Antibody Fv variants against a Labrenzia antibiotic biosynthesis monooxygenase

An arginine on a helix marks this site on the antibiotic biosynthesis monooxygenase from Labrenzia sp. VG12, and loops from both chains of the starting antibody Fv gather around it. All structures and effects described here come from computational prediction rather than measurement, so real binding may differ.

Target sequence: MFAVTVLFQIKEGQMDAFMPLMIDNAQASMRLEPGCRQFDVCCDAARPHDVFLYEIYDDEAAFKAHLQTAHFLSFDAAVADMIREKTVRTYLQVAQ

Starting Fv: VH: EVQLVESGGGLIQPGGSLRLSCVVSGFSLRLFEMSWIRQAPGKGLEWVSVIRVSGTTYYADSVKGRFTISRDSSQNTLYLQMNSLRAEDTAVYYCARLQRRDDAWGQGTLVTVSS VL: DIQMTQSPSPLSASVGDRVTITCQASQDMYGILNWYQQKPGKAPKLLIHDASTLEAGVPSRFSGSGSGTDFTFTISSLQPEDIATYYCQQDGENSYTFGGGTKVEIK

Predicted structure:
Amino acid sequence: MFAVTVLFQIKEGQMDAFMPLMIDNAQASMRLEPGCRQFDVCCDAARPHDVFLYEIYDDEAAFKAHLQTAHFLSFDAAVADMIREKTVRTYLQVAQ
Amino acid sequence: EVQLVESGGGLIQPGGSLRLSCVVSGFSLRLFEMSWIRQAPGKGLEWVSVIRVSGTTYYADSVKGRFTISRDSSQNTLYLQMNSLRAEDTAVYYCARLQRRDDAWGQGTLVTVSS
Amino acid sequence: DIQMTQSPSPLSASVGDRVTITCQASQDMYGILNWYQQKPGKAPKLLIHDASTLEAGVPSRFSGSGSGTDFTFTISSLQPEDIATYYCQQDGENSYTFGGGTKVEIK
Repeated sequence: MFAVTVLFQIKEGQMDAFMPLMIDNAQASMRLEPGCRQFDVCCDAARPHDVFLYEIYDDEAAFKAHLQTAHFLSFDAAVADMIREKTVRTYLQVAQ
Repeated sequence: EVQLVESGGGLIQPGGSLRLSCVVSGFSLRLFEMSWIRQAPGKGLEWVSVIRVSGTTYYADSVKGRFTISRDSSQNTLYLQMNSLRAEDTAVYYCARLQRRDDAWGQGTLVTVSS
Repeated sequence: DIQMTQSPSPLSASVGDRVTITCQASQDMYGILNWYQQKPGKAPKLLIHDASTLEAGVPSRFSGSGSGTDFTFTISSLQPEDIATYYCQQDGENSYTFGGGTKVEIK
């Protein structure tokens, strides 16, 4: 398994536009990508501009395939101006 | 617990209109895509419509232009507005959350379109 | 549009029999195919997702296999409570598709 974490810090006033697009992309990834095992979208009222993703793929190649999907490319383009900062980390070992 | 309860079915003449409702509990409609599925008497399941979390909607060709899916997230209620009804629209209508590991269906509401 | 063909329909078997239902898709599903059970007078229930993964609480006598365009659903030992219609189902980008269904009866 291959894990990916993403922390988005969303621009002031953009969360209401960002979140539905993020959830659509998460659900499309689970629906359309055989290599996507888990895609969680997390938020917390204490950090109202943060969106945290926890993603699990079969392997790194499955994650690279995700980055080439029509639903990801459309999402990425649509939200680009809403994001103040994005931090991505990857993990080669996952214990469950 | 997750529950979906459909209502608004009944007997209607061809060309008429009905609005179906599905009240959900145990989850927020604004976080999940939702579908309507129908089943004509003695027939199989037919997907009718979906509304994505973004509000984007899709329809089966058999109902496109006549049916409208919508939701009111503040009331946790999904709707299906059915216009220009035909005899072939006669079916039990289910609302559903079609999601792996978290699939949920209502018990259905009967729509009968007959002259 | 993806079209799906189920067979057999209908199917009669005895208690304890192995029951096999097939679903053939018009194009490659990449292993993303679901199986539903619908008992008389009840809403459908998801049994298997992604060809072979059982939903929580589903008895182990149910199984699924297949990839590409050809998928199989199996009941290893038919029980009286398994009388139902079984549907394969696929998620598309813009639509969802159910197979025609296979009604399983006890003879």

Residues are numbered sequentially along each chain, not by an antibody scheme. The arginine is target R31. At the start it forms a salt bridge with heavy-chain E33, lies near heavy-chain R52, and rests against light-chain D91 and Y96. On one side, CDR-H2 covers target P20, I23 and D24. On the other, the light chain meets target L32 and P34. Each variant is built on the best design so far, the incumbent, and compared with it.

Heavy-chain R52L gives lower predicted affinity. R52 in CDR-H2 puts a positive charge near target R31, which looks unfavorable, yet with leucine the model cannot place the Fv reliably. The arginine may offer reach or polarity that outweighs the repulsion, though there are no new contacts to test that idea against. The starting design remains the incumbent.

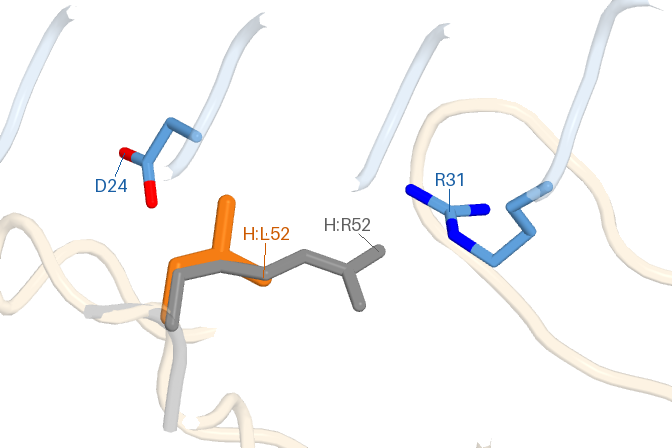
Heavy-chain R52L is shown near target D24 and R31, with the old side chain in gray, the new one in orange and target residues in blue. Here and below, any dashes link polar atoms that lie close in one sampled model; only those that persist from model to model count as bonds in the text.

Heavy-chain R100I with light-chain E93M brings a predicted loss. R100 in CDR-H3 lies against target M30 and hydrogen-bonds to its backbone, while E93 in CDR-L3 touches target L32. Both replacements are hydrophobic, and isoleucine has no side-chain hydrogen-bond donor. The variant's pose is uncertain, and the loss cannot be assigned to either mutation.

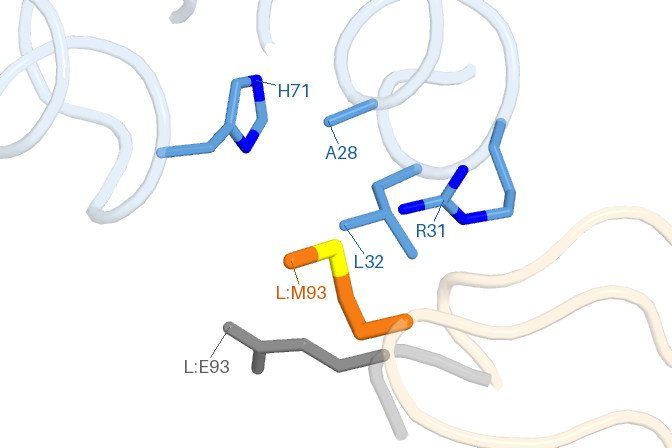
Light-chain E93M, laid onto the earlier design's pose, is shown with target A28, R31, L32 and H71.

With heavy-chain E33D, predicted binding is much weaker. E33 in CDR-H1 supplies the salt bridge to target R31. Aspartate keeps the charge but is one methylene shorter, and no dependable pose emerges. The shorter side chain may fail to reach the arginine, leaving a charge poorly paired at the interface.

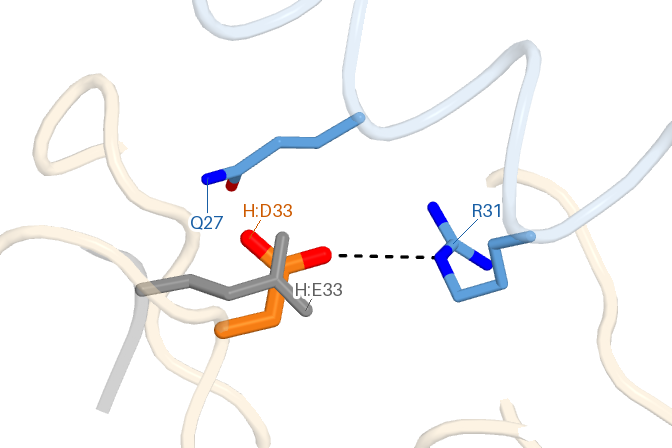
Heavy-chain E33D is shown beside target Q27 and R31.

Heavy-chain E33M with heavy-chain R101K yields a predicted gain. M33 gives up the salt bridge, lying against target R31 instead and making a backbone hydrogen bond with target Q27. Position 101 in CDR-H3 goes from no lasting contact to grazing target R37. Elsewhere, heavy-chain R52 settles against target D24, and heavy-chain R100 adds contact with target R31 and a hydrogen bond to the backbone of target E33. Arginine has an aliphatic stem and a flat face that a flexible methionine can cover, which plausibly helps, although neither mutation is tested alone. Both are carried forward in the new incumbent.

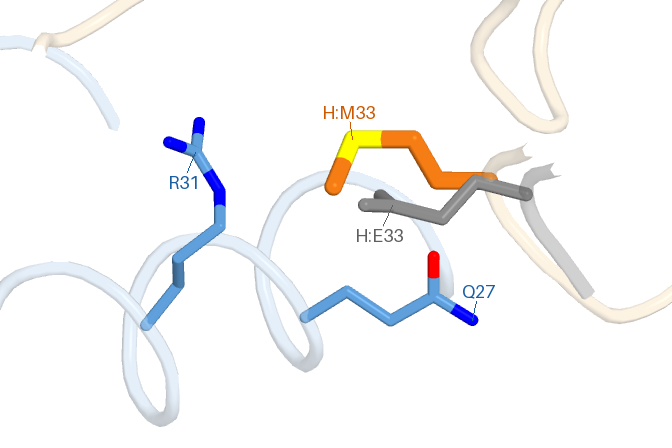
Heavy-chain E33M is shown with target Q27 and R31.

For heavy-chain M33Y with light-chain Y30M, predicted affinity is far lower. M33 sits between target Q27 and R31, whereas Y30 in CDR-L1 only skims target P34 in the incumbent. The model finds no convincing arrangement for the variant. A rigid ring may be too bulky for the space methionine fills, but the light-chain mutation could also contribute.

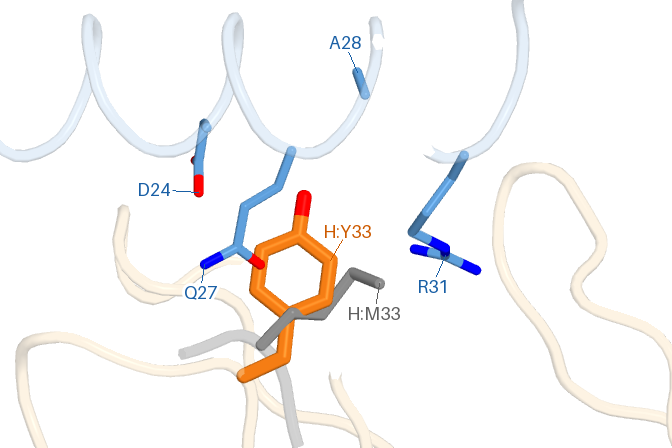
Heavy-chain M33Y is shown among target D24, Q27, A28 and R31.

Light-chain D91P produces a large predicted gain. In the incumbent, D91 in CDR-L3 both touches target R31 and forms a salt bridge with it. Proline loses the charge pair, keeps the contact and extends it to target L32, while heavy-chain R100 loses its contact with R31. A compact nonpolar ring probably suits this spot because it is cheaper to bury than a carboxylate, and it may also stiffen the loop. This variant becomes the incumbent.

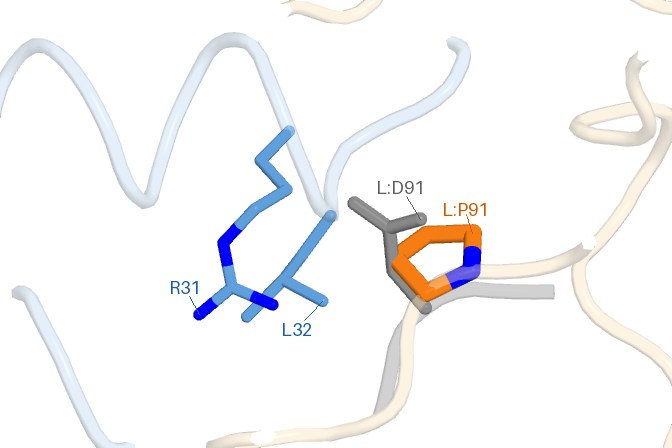
Light-chain D91P is shown against target R31 and L32.

Predicted binding is stronger with heavy-chain G55A and light-chain Y30V. Position 55 in CDR-H2 has no persistent target contact as either glycine or alanine. Light-chain Y30, which now rests on target P34, gives way to a valine that hardly reaches it. The contacts do not explain the gain, and an effect on loop shape is only a possibility. The pair joins the incumbent.

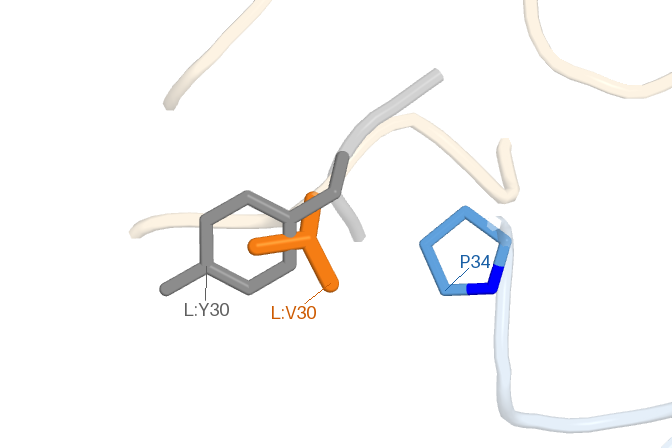
Light-chain Y30V is shown next to target P34.

Heavy-chain F32L causes a large predicted loss. Phenylalanine and leucine at this CDR-H1 position both make only glancing contact with target Q27. Across the interface, light-chain G92 loses a backbone hydrogen bond that it makes with target R31 in the incumbent. The local contacts do not account for so large an effect, which may be indirect.

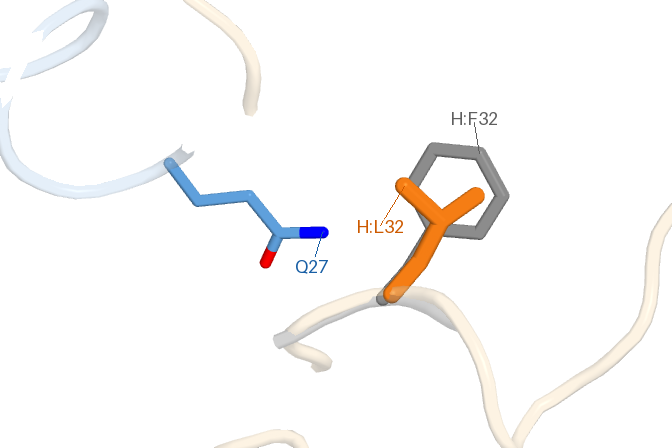
Heavy-chain F32L is shown near target Q27.

Heavy-chain V53Y makes predicted binding much weaker. Like valine, tyrosine covers target P20 and I23 and keeps the backbone hydrogen bond with target D24. The differences lie elsewhere: heavy-chain R52 leaves target R31 and forms a salt bridge with D24, heavy-chain M33 loses its hydrogen bond with target Q27, and heavy-chain R100 stops packing against target M30. The larger ring seems to shift the heavy chain on the helix, at a cost the new salt bridge does not repay.

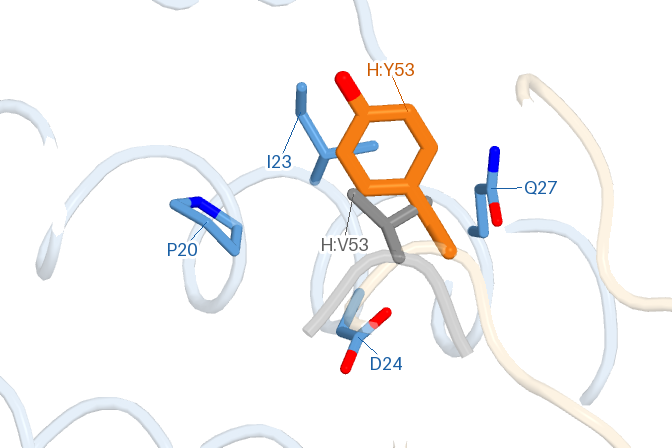
Heavy-chain V53Y is shown with target P20, I23, D24 and Q27.

When heavy-chain V53Y is paired with heavy-chain R100N, predicted affinity is again far lower than the incumbent's. Besides replacing the valine over target P20 and I23, this removes an arginine that by now hydrogen-bonds to the backbone of target M30, E33, P34 and C36 and lies against M30 and P34. Asparagine is probably too short to span that stretch, and the pose is unresolved. Since V53Y alone gives a large predicted loss, little can be concluded about R100N.

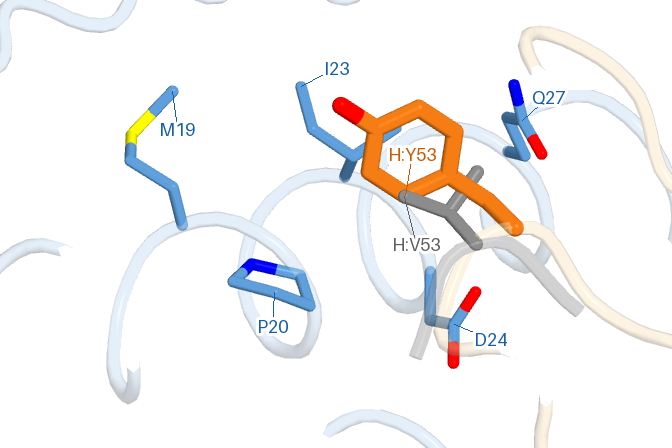
Heavy-chain V53Y is shown with target M19, P20, I23, D24 and Q27.

Heavy-chain R100P leaves predicted affinity about the same. Proline gives up the arginine's hydrogen bonds to the target backbone and nestles against target M30 and R31. Heavy-chain Q99 gains contact with target Q27 and a hydrogen bond to its backbone, and light-chain I32 reaches target E33, while light-chain G92 loses its bond to R31. The new contacts appear to offset the lost ones, so the arginine's extensive network is replaceable. The incumbent keeps R100.

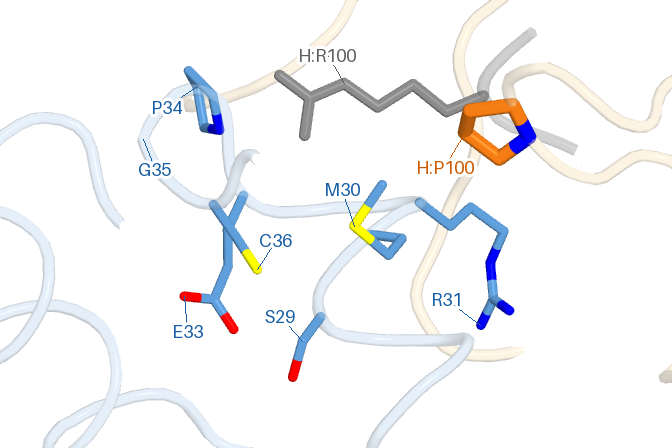
Heavy-chain R100P is shown with the target stretch S29, M30, R31, E33, P34, G35 and C36.

Heavy-chain F32Q with light-chain G92E is roughly neutral for predicted binding. Q32 brushes target Q27 as phenylalanine does, and E92 retains the backbone hydrogen bond with target R31, which needs no particular side chain. Heavy-chain position 32 can thus do without an aromatic ring, at least in this pairing. The contacts leave open why glutamine is tolerated when leucine is not. Neither mutation is adopted.

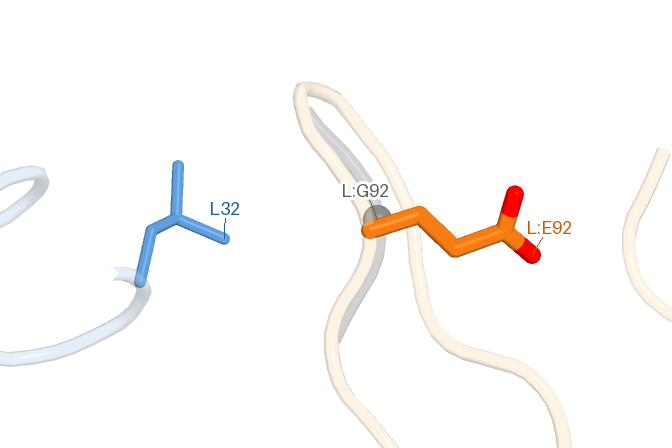
Light-chain G92E is shown beside target L32.

Predicted affinity is essentially unchanged by heavy-chain L31M with heavy-chain R100K. M31 in CDR-H1 keeps leucine's backbone hydrogen bond with target Q27 and adds contact with target I23. K100 still lies against target M30 and bonds to its backbone, but loses the arginine's links to target E33, P34 and C36. The changes may cancel, or both may matter little. The incumbent stands.

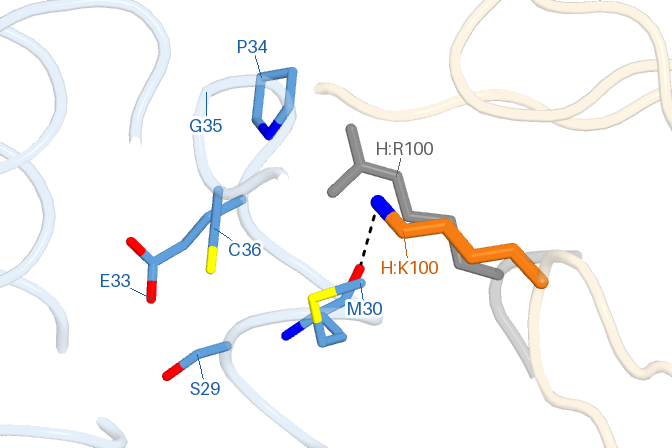
Heavy-chain R100K is shown with target S29, M30, E33, P34, G35 and C36.

A large predicted loss follows heavy-chain F32M with heavy-chain V53L. F32 has only slight contact with target Q27, while V53 fits over target P20 and I23 and bonds to D24 through the backbone. The model cannot settle on a pose for the variant. Leucine may overfill the valine's place, as tyrosine seems to, but position 32 is also sensitive and either mutation could be responsible.

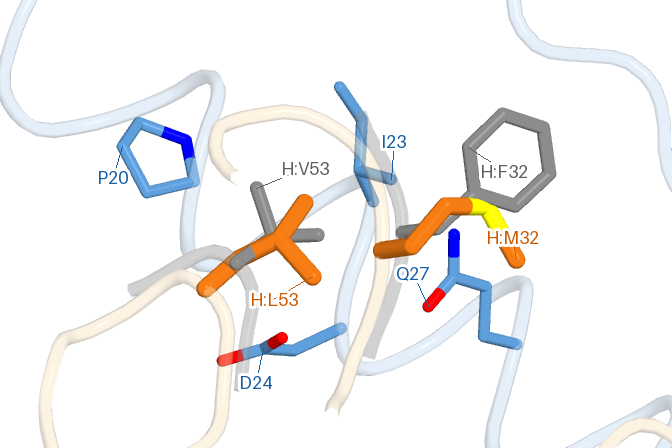
Heavy-chain V53L and F32M are shown with target P20, I23, D24 and Q27.

With light-chain I32W and light-chain P91Q, predicted binding is far weaker. I32 in CDR-L1 contacts target L32 and P34. Tryptophan keeps P34, reaches target R31 and hydrogen-bonds to the backbone of target M30, but leaves L32. Q91 stays against R31 and also loses proline's contact with L32. Uncovering that hydrophobic residue is a likely cost, though the two mutations cannot be separated.

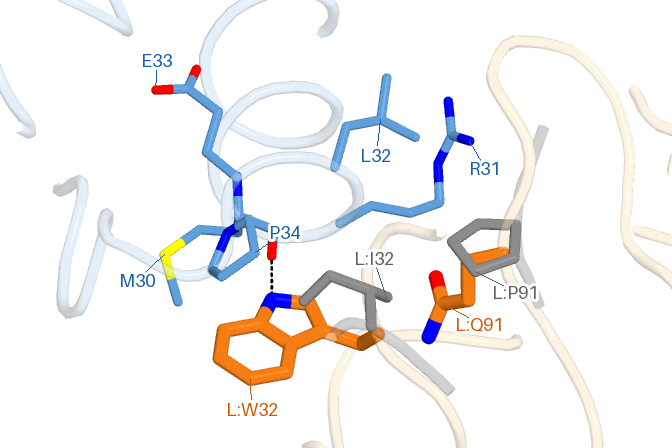
Light-chain I32W and P91Q are shown with target M30, R31, L32, E33 and P34.

The best design overall is the incumbent established by heavy-chain G55A and light-chain Y30V, which also carries heavy-chain E33M and R101K and light-chain D91P. Its predicted affinity is far higher than that of the starting Fv, and its modelled interface is well defined.

Final Fv: VH: EVQLVESGGGLIQPGGSLRLSCVVSGFSLRLFMMSWIRQAPGKGLEWVSVIRVSATTYYADSVKGRFTISRDSSQNTLYLQMNSLRAEDTAVYYCARLQRKDDAWGQGTLVTVSS VL: DIQMTQSPSPLSASVGDRVTITCQASQDMVGILNWYQQKPGKAPKLLIHDASTLEAGVPSRFSGSGSGTDFTFTISSLQPEDIATYYCQQPGENSYTFGGGTKVEIK

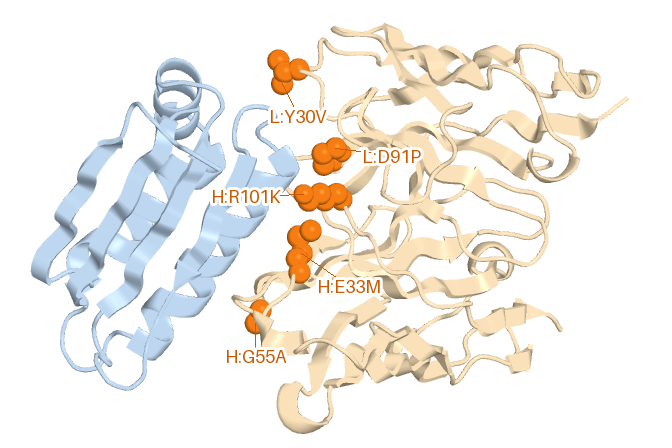
The whole final complex is shown with the target in pale blue, the Fv in pale orange and side chains that differ from the start as orange spheres.

The predictions favor enclosing target R31 with uncharged side chains over pairing it with acids: methionine at heavy-chain 33, proline at light-chain 91 and tyrosine at light-chain 96, with backbone hydrogen bonds from light-chain 92 and 93. The clearest single gain comes from P91, which joins light-chain I32 in covering target L32. At target P20, I23 and D24, they favor a small valine at heavy-chain 53, flanked by R52 despite its charge and by the hydrogen-bonding S54. Heavy-chain 31 holds target Q27 through a backbone bond, and heavy-chain 100 is more permissive, with arginine, proline and lysine all keeping contact with target M30. The changes to avoid, according to the predictions, are aspartate at heavy-chain 33, leucine at heavy-chain 32 or 52, and tyrosine at heavy-chain 53. On the weaker evidence of paired mutations, they also disfavor tyrosine at heavy-chain 33, leucine at heavy-chain 53, and light-chain changes that uncover target L32.